Designing an antibody Fv against an ArpU family regulator

The target is an ArpU family transcriptional regulator from Paenibacillus. The site considered here is a largely helical surface, mixing nonpolar and charged residues, together with a polar, acidic loop.

Target sequence: MENARFKQVKKTLMDAAILKIAFDERSPDDDQRIQEFRSIAESVELAVCQLTSQEQTLINSRYFNNEAMDTTDPEVYRAMGISAASYYKIRLKAFEKLAEHLHLGVDQIDDT

Starting Fv: VH: QVQLQQSGPGLVKPSGTLSLTCAVSGASLSLFYRYSWVRQSPGRGLEWIGGIYVDGTAFYSPSLKSRVTMSVDQPKNQFSLHLTSVTAADTAVYYCARLFRSTAYWGQGTLVTVSS VL: DIQLTQSPSSLSVSVGDRVTITCRASQAIKKRLAWYQQKPGKAPKLLLYAASSRQSGVPSRFSGSGSGTDFTLTISSLQPEDFATYYCQHYGLLSFFGGGTKVEIK

The two are predicted to dock like this:
């Protein structure tokens, strides 16, 4: 997986969590733009639900469970009881699946 | 309004299993939130029991991990706590909660007494 | 495991007093610390998160500080409604509460 595509998946996951909170904590009559962001969070939920159980544990623990948004990868793999090598392999597989399902990184490629 | 409504028995026999359910109204259970259980012994402090995500991913307090299980029932918009092999030390008020970043919603609390 | 030690365990104070409550973590927790207020018979109420950020609707007389292991909750001028028990909480993948500080009328 390319570094740029990896960063885009990471940003999309973190943004979806923020958008979900912003939508849930606002009045239903607020800005229509926030209503459009609701579909982004729903798409991410659907994509994550198609991952393996271990991949979902990793994504939830690292990207959605971070109440301070500063949880580290070592904190997660120690809590999961797996090696660093296994953790990063699982993360890569999860990110490749998410990138494919969410069509991320495609529009950055020069067609010429 | 998001509201958390607890249900379950308030009396449990020693060596039995404590079982509580939290029904969420005003919002659907979401992958982005962690749904937690916290207890408070009479005259003592708060103790975090664990938290669960809607996909079943759960984290438990190390002191309770061997006896605790949590679960989610998405169709019923509910999550549950099971604590096995209870003793008098498990007598407490039990709270469910949705605790995430700058938000906190709590259930009404359930006093569970472990007594013969 | 992270242990949180609150000091003091109780205070006898008067309306208008400045109140300082400390919370010490057994290892560094960055700013992953919340403060809760609890009145008898009620669920805890979130006051502060990320060590110093006030929850919506929390009066400005409540302030928090600290990073790493040493954290402080300050009430600049105690009001009658502030008599309660206060808890610090470390929140992460695992979570832990302090032992509480009961703030009572003198």
């Amino acid at each position: 997986m390319e570094n740029a595509r990896f960063k885009q998946v990471k940003k999309t996951l973190m943004d979806a969590a923020i958008l979900k909170i912003a939508f849930d904590e606002r009045s239903p009559d607020d800005d229509q733009r926030i209503q459009e962001f609701r579909s982004i969070a729903e798409s991410v939920e659907l994509a994550v639900c198609q991952l393996t159980s271990q991949e979902q544990t990793l994504i939830n623990s690292r990207y959605f469970n971070n109440e301070a948004m500063d949880t580290t990868d070592p904190e997660v793999y120690r809590a999961m009881g797996i090696s660093a090598a296994s953790y990063y392999k699982i993360r890569l597989k999860a990110f490749e699946k998410l990138a494919e399902h969410l069509h991320l990184g495609v529009d950055q490629i020069d067609d010429t | 309004q998001v509201q958390l409504q607890q249900s379950g028995p308030g009396l449990v026999k020693p060596s039995g299993t404590l079982s509580l359910t939290c029904a969420v109204s005003g919002a659907s259970l979401s992958l982005f939130y962690r749904y937690s259980w916290v207890r408070q012994s009479p005259g003592r402090g708060l103790e975090w029991i664990g938290g669960i995500y809607v996909d079943g991913t759960a984290f438990y307090s190390p002191s309770l991990k061997s006896r605790v299980t949590m679960s989610v029932d998405q169709p019923k918009n509910q999550f549950s706590l099971h604590l096995t092999s209870v003793t008098a030390a498990d007598t407490a008020v039990y709270y469910c909660a949705r605790l995430f970043r700058s938000t906190a919603y709590w259930g009404q609390g359930t006093l569970v007494t472990v007594s013969s | 495991d992270i242990q949180l030690t609150q000091s003091p365990s109780s205070l006898s104070v008067s309306v208008g007093d400045r109140v300082t409550i400390t919370c010490r973590a057994s290892q560094a927790i960055k700013k992953r610390l919340a403060w809760y207020q609890q009145k008898p018979g009620k669920a805890p109420k979130l006051l502060l998160y990320a060590a110093s950020s006030r929850q919506s609707g929390v009066p400005s007389r409540f302030s928090g500080s600290g990073s790493g292991t040493d954290f402080t909750l300050t009430i600049s001028s105690l009001q009658p409604e502030d008599f309660a028990t206060y808890y610090c909480q470390h929140y992460g993948l695992l979570s832990f509460f302090g032992g509480g500080t009961k703030v009572e009328i003198k």

HC and LC mark the antibody's heavy and light chains, each numbered sequentially; residues without a chain label belong to the target. All structures and binding outcomes here are computed predictions, not measurements. Each variant is built on the baseline, the best design so far, and compared with it.

The first variant is HC Phe32Pro, in CDR-H1. The starting Fv has no reliably placed complex, so the phenylalanine has no contacts to describe. Predicted binding is reduced, and the placement stays uncertain.

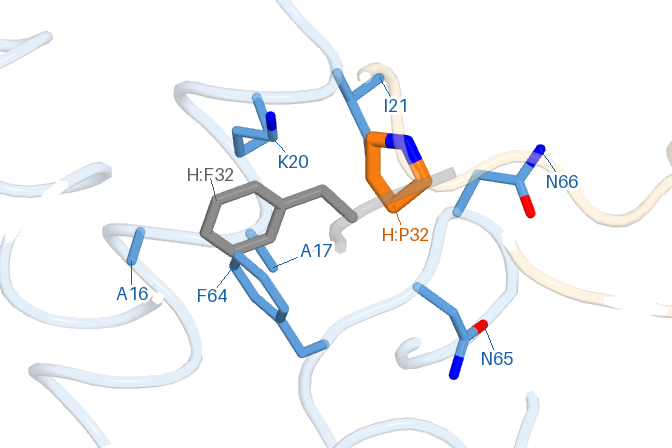
HC Phe32Pro near target Lys20, Ile21 and Phe64, with the old side chain gray, the new one orange and target residues blue. The close-ups each come from a single predicted structure, whose polar contacts are dashed; the description keeps to bonds found in a majority of the models.

HC Arg34Gln in CDR-H1 and HC Leu99Glu in CDR-H3 together make the starting Fv more negative. The variant ranks worse, with no dependable structure to explain why.

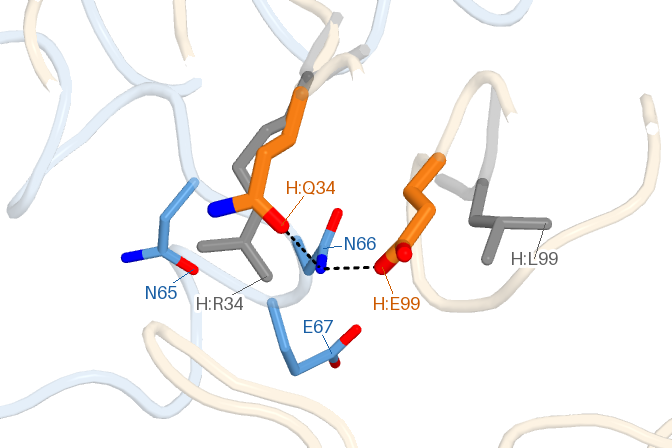
HC Arg34Gln and HC Leu99Glu near target Asn65, Asn66 and Glu67.

HC Asp55Ser replaces a carboxylate in CDR-H2 with a small hydroxyl. The predicted gain is large, and this becomes the baseline. The Fv now settles into a defined position, with the serine against Gln56. A plausible inference is that this spot suits a small neutral group better than a charge that is costly to bury.

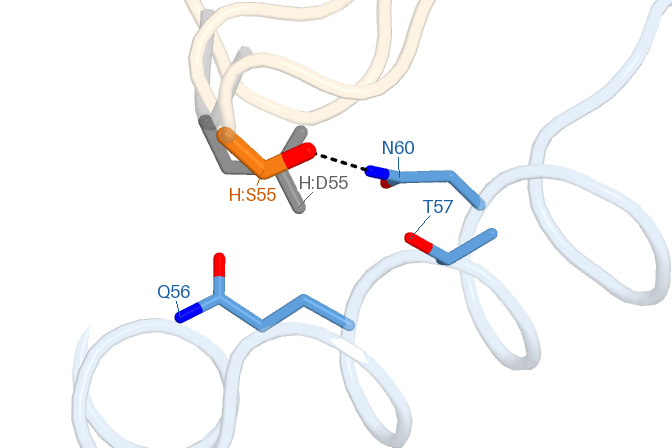
HC Asp55Ser beside target Gln56, Thr57 and Asn60.

Next, HC Phe32Pro is paired with HC Phe100Asp in CDR-H3. HC Phe32 sits in a pocket formed by Ala16, Ala17, Lys20, Ala41, Val44, Glu45 and Phe64, while HC Phe100 touches Ile21, Phe64, Asn65 and Asn66. Predicted binding falls sharply. The Fv shifts, the proline misses most of the pocket, and the aspartate lies near the like-charged Glu67. Lost packing and repulsion may both contribute.

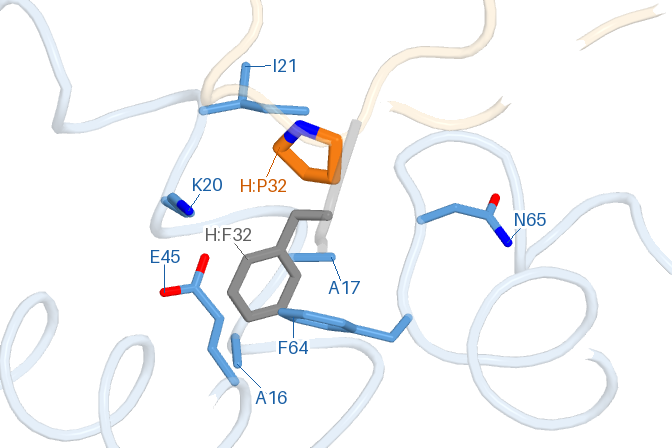
HC Phe32Pro among target Ala17, Lys20, Ile21 and Phe64.

HC Ser30Asn alters a CDR-H1 residue that only grazes Lys20 and Glu45, and HC Thr57Ile a CDR-H2 residue hydrogen-bonded to the target's own Thr57. Together they rank far worse, and the complex is no longer well defined. Isoleucine cannot make that side-chain bond, though either mutation could be responsible.

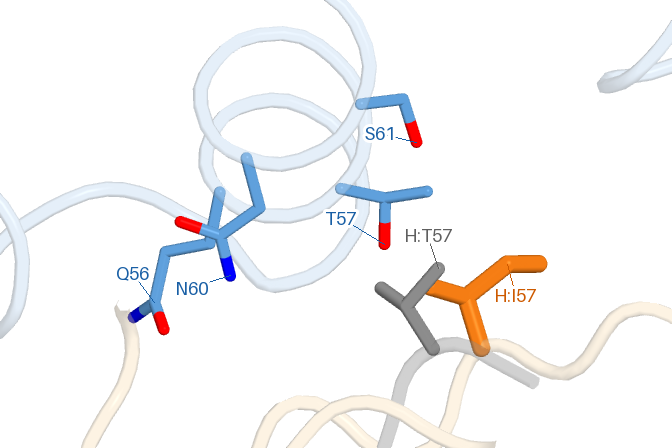
HC Thr57Ile near target Thr57, Asn60 and Ser61.

HC Phe32Leu puts a smaller side chain in the pocket, while HC Ser55Asp returns aspartate to the position beside Gln56. The pair is predicted to diminish binding greatly. The Fv loses its defined placement, as in every earlier design with HC Asp55, so the leucine's own effect cannot be read.

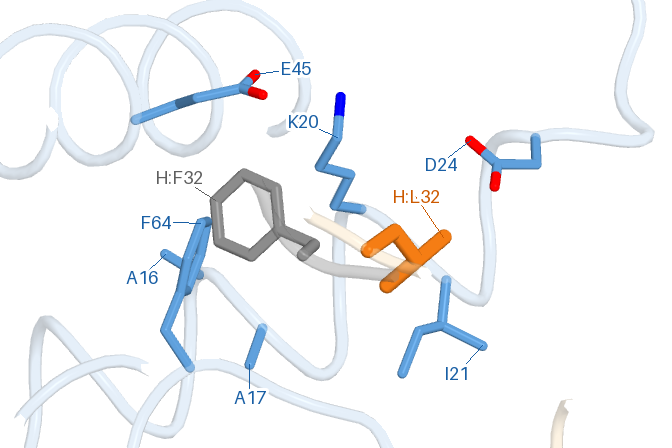
HC Phe32Leu among target Ala17, Lys20, Glu45 and Phe64.

HC Phe32Pro now comes alone, removing the pocket's aromatic ring with HC Ser55 in place. Predicted binding is reduced. Proline touches Ala17, Lys20, Ile21 and Phe64 but not Ala16, Ala41, Val44 or Glu45. New hydrogen bonds elsewhere apparently fail to repay the lost packing.

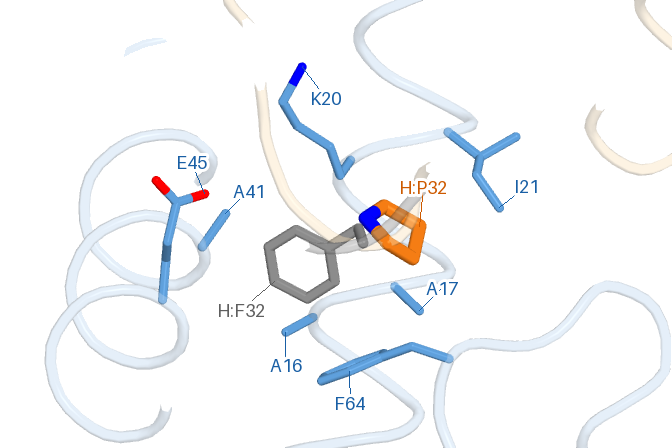
HC Phe32Pro with target Ala16, Lys20, Ala41 and Phe64.

Another variant combines HC Ser30His, at the fringe near Lys20 and Glu45, with LC Arg32His in CDR-L1. The arginine forms salt bridges with Asp70 and Glu75 and bonds to the Asp70 backbone. A large predicted loss follows, leaving no reliable placement. Histidine, shorter and mostly neutral, probably serves this acidic patch poorly, although the mutations are not separated.

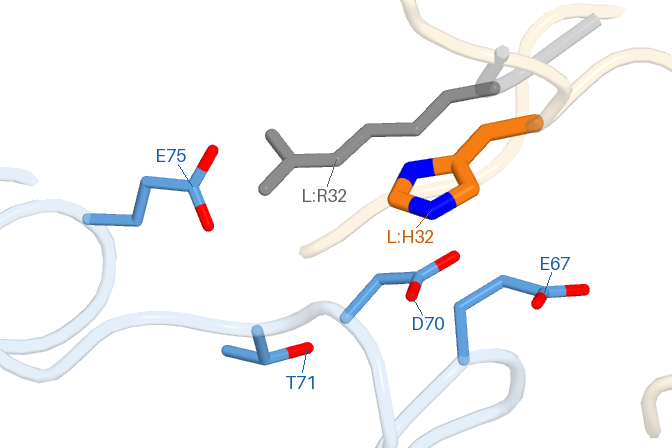
LC Arg32His near target Glu67, Asp70 and Glu75.

HC Ser28Arg and HC Leu31Arg add positive charge to CDR-H1. The serine has no lasting target contact; the leucine rests against Glu45, Val48 and Cys49, its backbone bonded to Glu45. Predicted binding is improved, and both mutations enter the baseline. HC Arg31 keeps the Glu45 and Cys49 contacts and trades Val48 for a hydrogen bond to Gln56, while HC Arg28 finds no steady partner. Elsewhere, HC Tyr53 and HC Arg101 gain bonds to the target backbone, and LC Arg32 loses its Asp70 salt bridge. The added hydrogen bonds may help, but neither mutation can take sole credit.

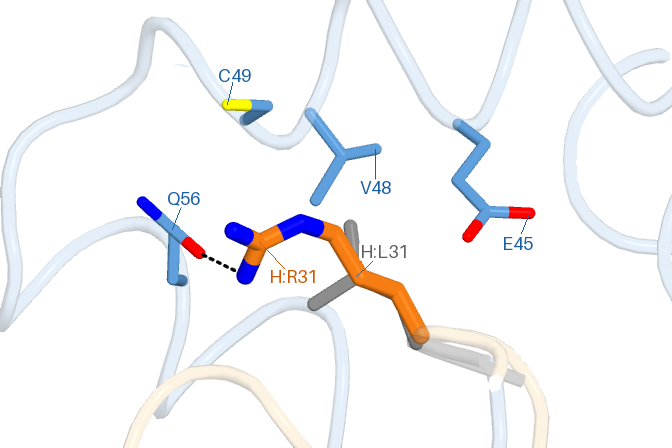
HC Leu31Arg beside target Glu45, Val48, Cys49 and Gln56.

On this baseline, HC Phe32Pro again takes the ring from its pocket between Ala16, Val44 and Phe64. The variant ranks far worse and cannot be placed with confidence. The new arginines evidently do not make up for the ring.

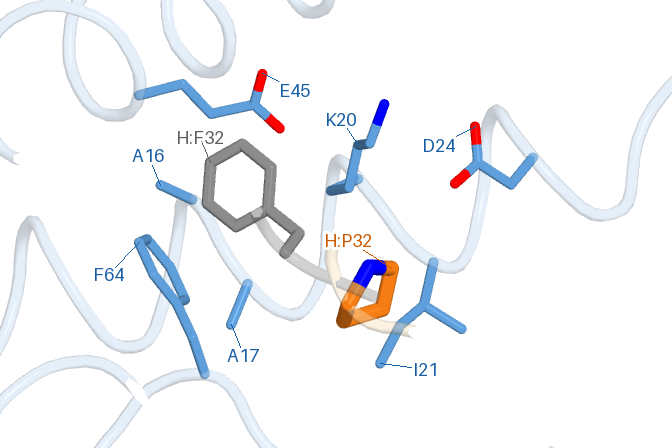
HC Phe32Pro near target Ala16, Lys20, Glu45 and Phe64.

LC Arg32Lys keeps the charge of a residue that touches Glu67, bonds to the Asp70 backbone and pairs with Glu75. Predicted binding is greatly reduced. Lysine retains the latter two interactions, but the Fv shifts and HC Phe32 loses Ala16, Ala41 and Val44. Arginine's reach and flat guanidinium group may help hold the orientation that seats the ring.

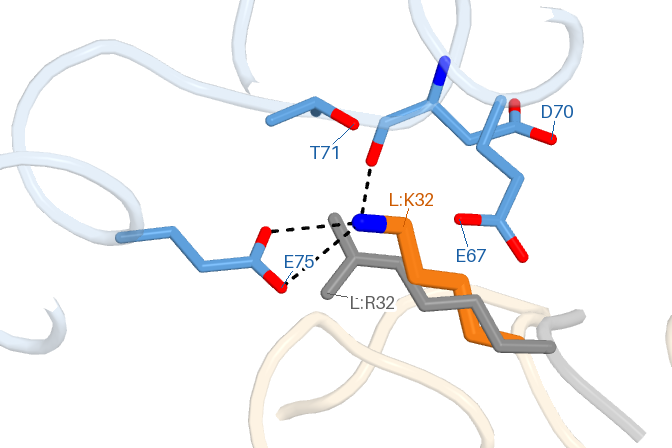
LC Arg32Lys beside target Glu67, Asp70 and Glu75.

LC Arg32Phe offers those same acidic partners an aromatic ring. The predicted loss is large, and no clear complex emerges. A side chain with neither charge nor hydrogen-bond donors presumably cannot do the arginine's job.

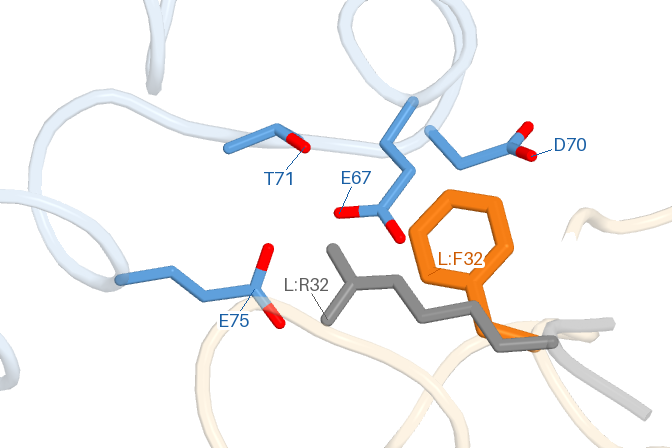
LC Arg32Phe near target Asp70, Thr71 and Glu75.

HC Ser55Thr adds a methyl group where serine now touches Gln56 and bonds to Asn60. With it comes LC Tyr91Leu in CDR-L3, replacing a tyrosine that lies against Asn66 and hydrogen-bonds to Glu67. The pair ranks far worse, and its placement is uncertain. Crowding by threonine, loss of the tyrosine's contacts, or both could explain this.

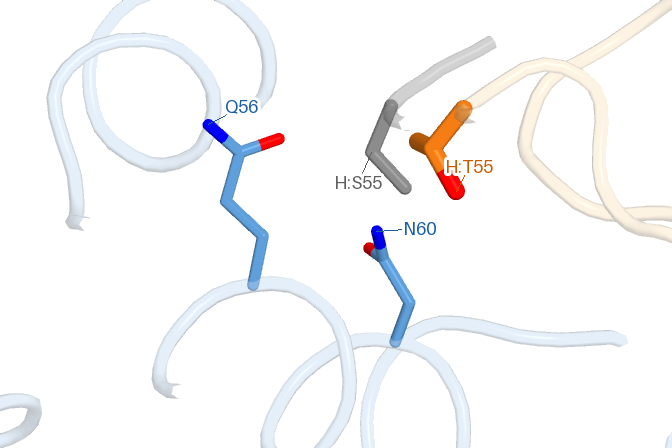
HC Ser55Thr beside target Gln56 and Asn60.

HC Arg31Phe replaces the arginine lying along Glu45 and Cys49 and bonded to Gln56. It is predicted to boost binding and joins the baseline. Phenylalanine keeps the Glu45 and Cys49 contacts, and its backbone gains a bond to Asn60, while the Gln56 bond and one from HC Tyr53 to Asn60 disappear. A rigid ring may cover this surface at less cost than a flexible, charged chain.

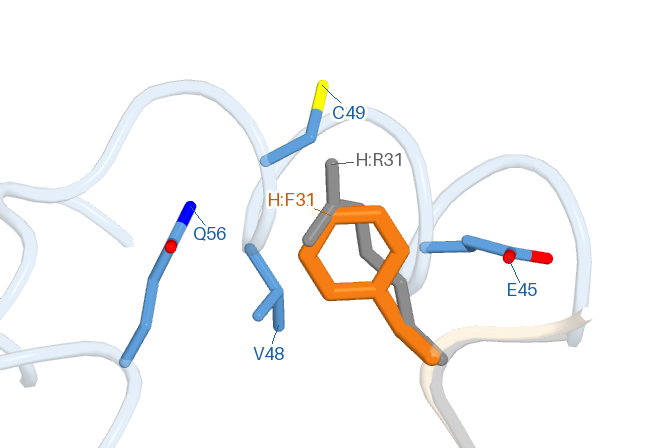
HC Arg31Phe with target Glu45, Val48, Cys49 and Gln56.

HC Phe32Tyr adds a hydroxyl to the ring in the pocket, and HC Tyr53Asp removes a CDR-H2 ring that contacts Asn60 and Phe64. Predicted binding drops steeply. The new tyrosine bonds to the Ala41 backbone but loses Val44; the aspartate bonds to Asn60 but loses Phe64. HC Arg98 and HC Tyr105 also lose their polar links to Glu25. The new hydrogen bonds seem a poor exchange, though the blame cannot be divided.

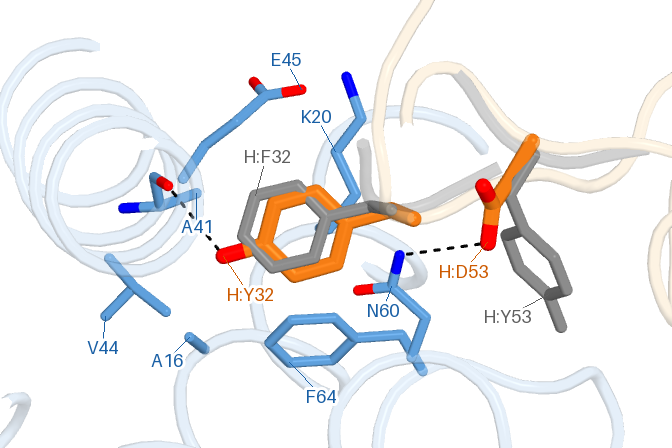
HC Phe32Tyr and HC Tyr53Asp among target Ala41, Val44, Asn60 and Phe64.

HC Phe31Thr puts a short polar side chain where the ring covers Glu45 and Cys49. It ranks far worse. Threonine hydrogen-bonds to Asn60 but no longer reaches Cys49, and HC Tyr33 loses Ile21, suggesting that coverage matters more here than an added bond.

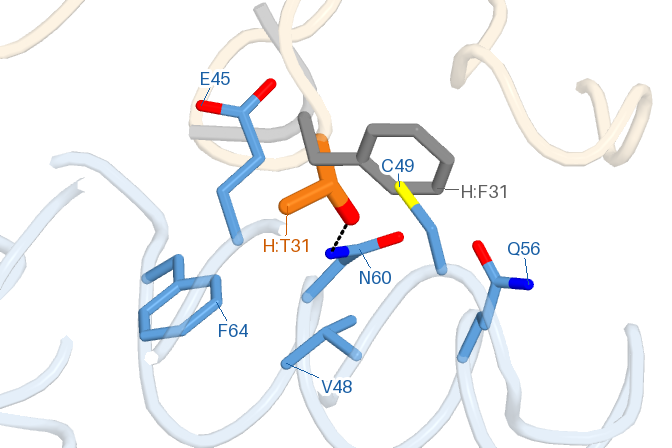
HC Phe31Thr near target Glu45, Cys49 and Asn60.

HC Phe31Leu restores leucine over Glu45 and Cys49, while HC Phe59Ile replaces a CDR-H2 ring resting on Ser61. The result is a large predicted loss. Leucine regains Val48 but lacks the backbone bonds to Glu45 and Asn60, isoleucine scarcely reaches Ser61, and HC Phe32 and HC Tyr33 both lose some packing. Removing either ring may loosen the fit.

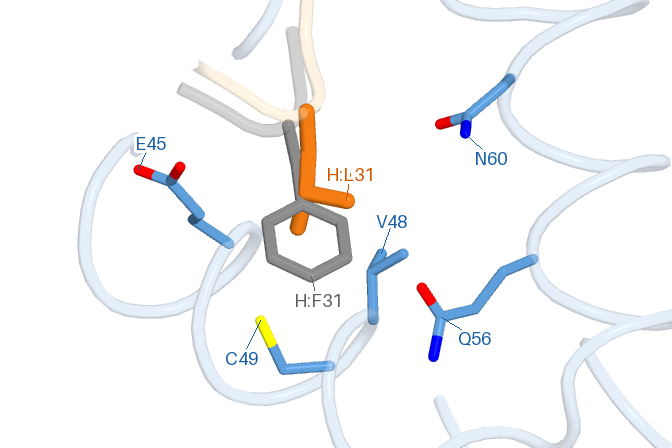
HC Phe31Leu beside target Glu45, Val48, Cys49 and Asn60.

The best design overall carries HC Ser28Arg, HC Leu31Phe and HC Asp55Ser. It ranks far better than the start, and its interface is confidently predicted.

Final Fv: VH: QVQLQQSGPGLVKPSGTLSLTCAVSGARLSFFYRYSWVRQSPGRGLEWIGGIYVSGTAFYSPSLKSRVTMSVDQPKNQFSLHLTSVTAADTAVYYCARLFRSTAYWGQGTLVTVSS VL: DIQLTQSPSSLSVSVGDRVTITCRASQAIKKRLAWYQQKPGKAPKLLLYAASSRQSGVPSRFSGSGSGTDFTLTISSLQPEDFATYYCQHYGLLSFFGGGTKVEIK

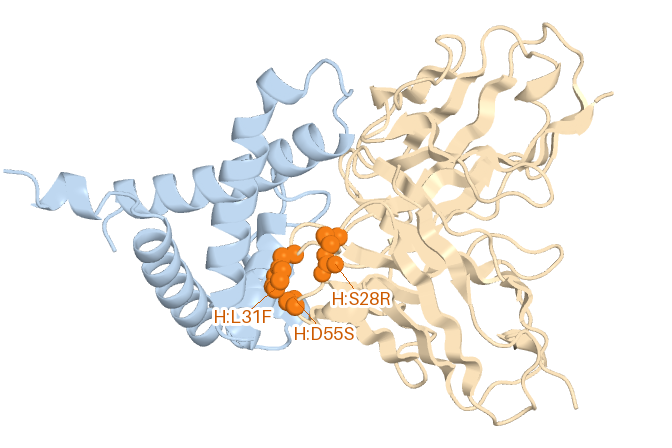
The final complex, with the target pale blue, the binder pale orange and side chains that differ from the start as orange spheres.

The predictions favor an aromatic core against this target's helices: phenylalanine at HC 32 to fill the pocket lined by Ala16, Val44 and Phe64, and a large side chain at HC 31, preferably phenylalanine, over Glu45 and Cys49. They favor small, neutral serine at HC 55 beside Gln56 and Asn60, and specifically arginine at LC 32 facing Asp70 and Glu75.

HC Tyr53, HC Thr57, HC Phe59, HC Phe100 and LC Tyr91 look worth keeping, although each is changed only alongside another mutation. The modelled interface also uses untested contacts from HC Tyr33 to Asp24, HC Arg101 to Asn65 and Asn66, and HC Arg98 and HC Tyr105 to Glu25. HC Arg28 has no demonstrated role of its own.

The predictions disfavor proline at HC 32, threonine at HC 31, aspartate at HC 55, and even the conservative lysine at LC 32. More tentatively, they argue against placing negative charge near Glu67 or giving up aromatic packing for an extra hydrogen bond.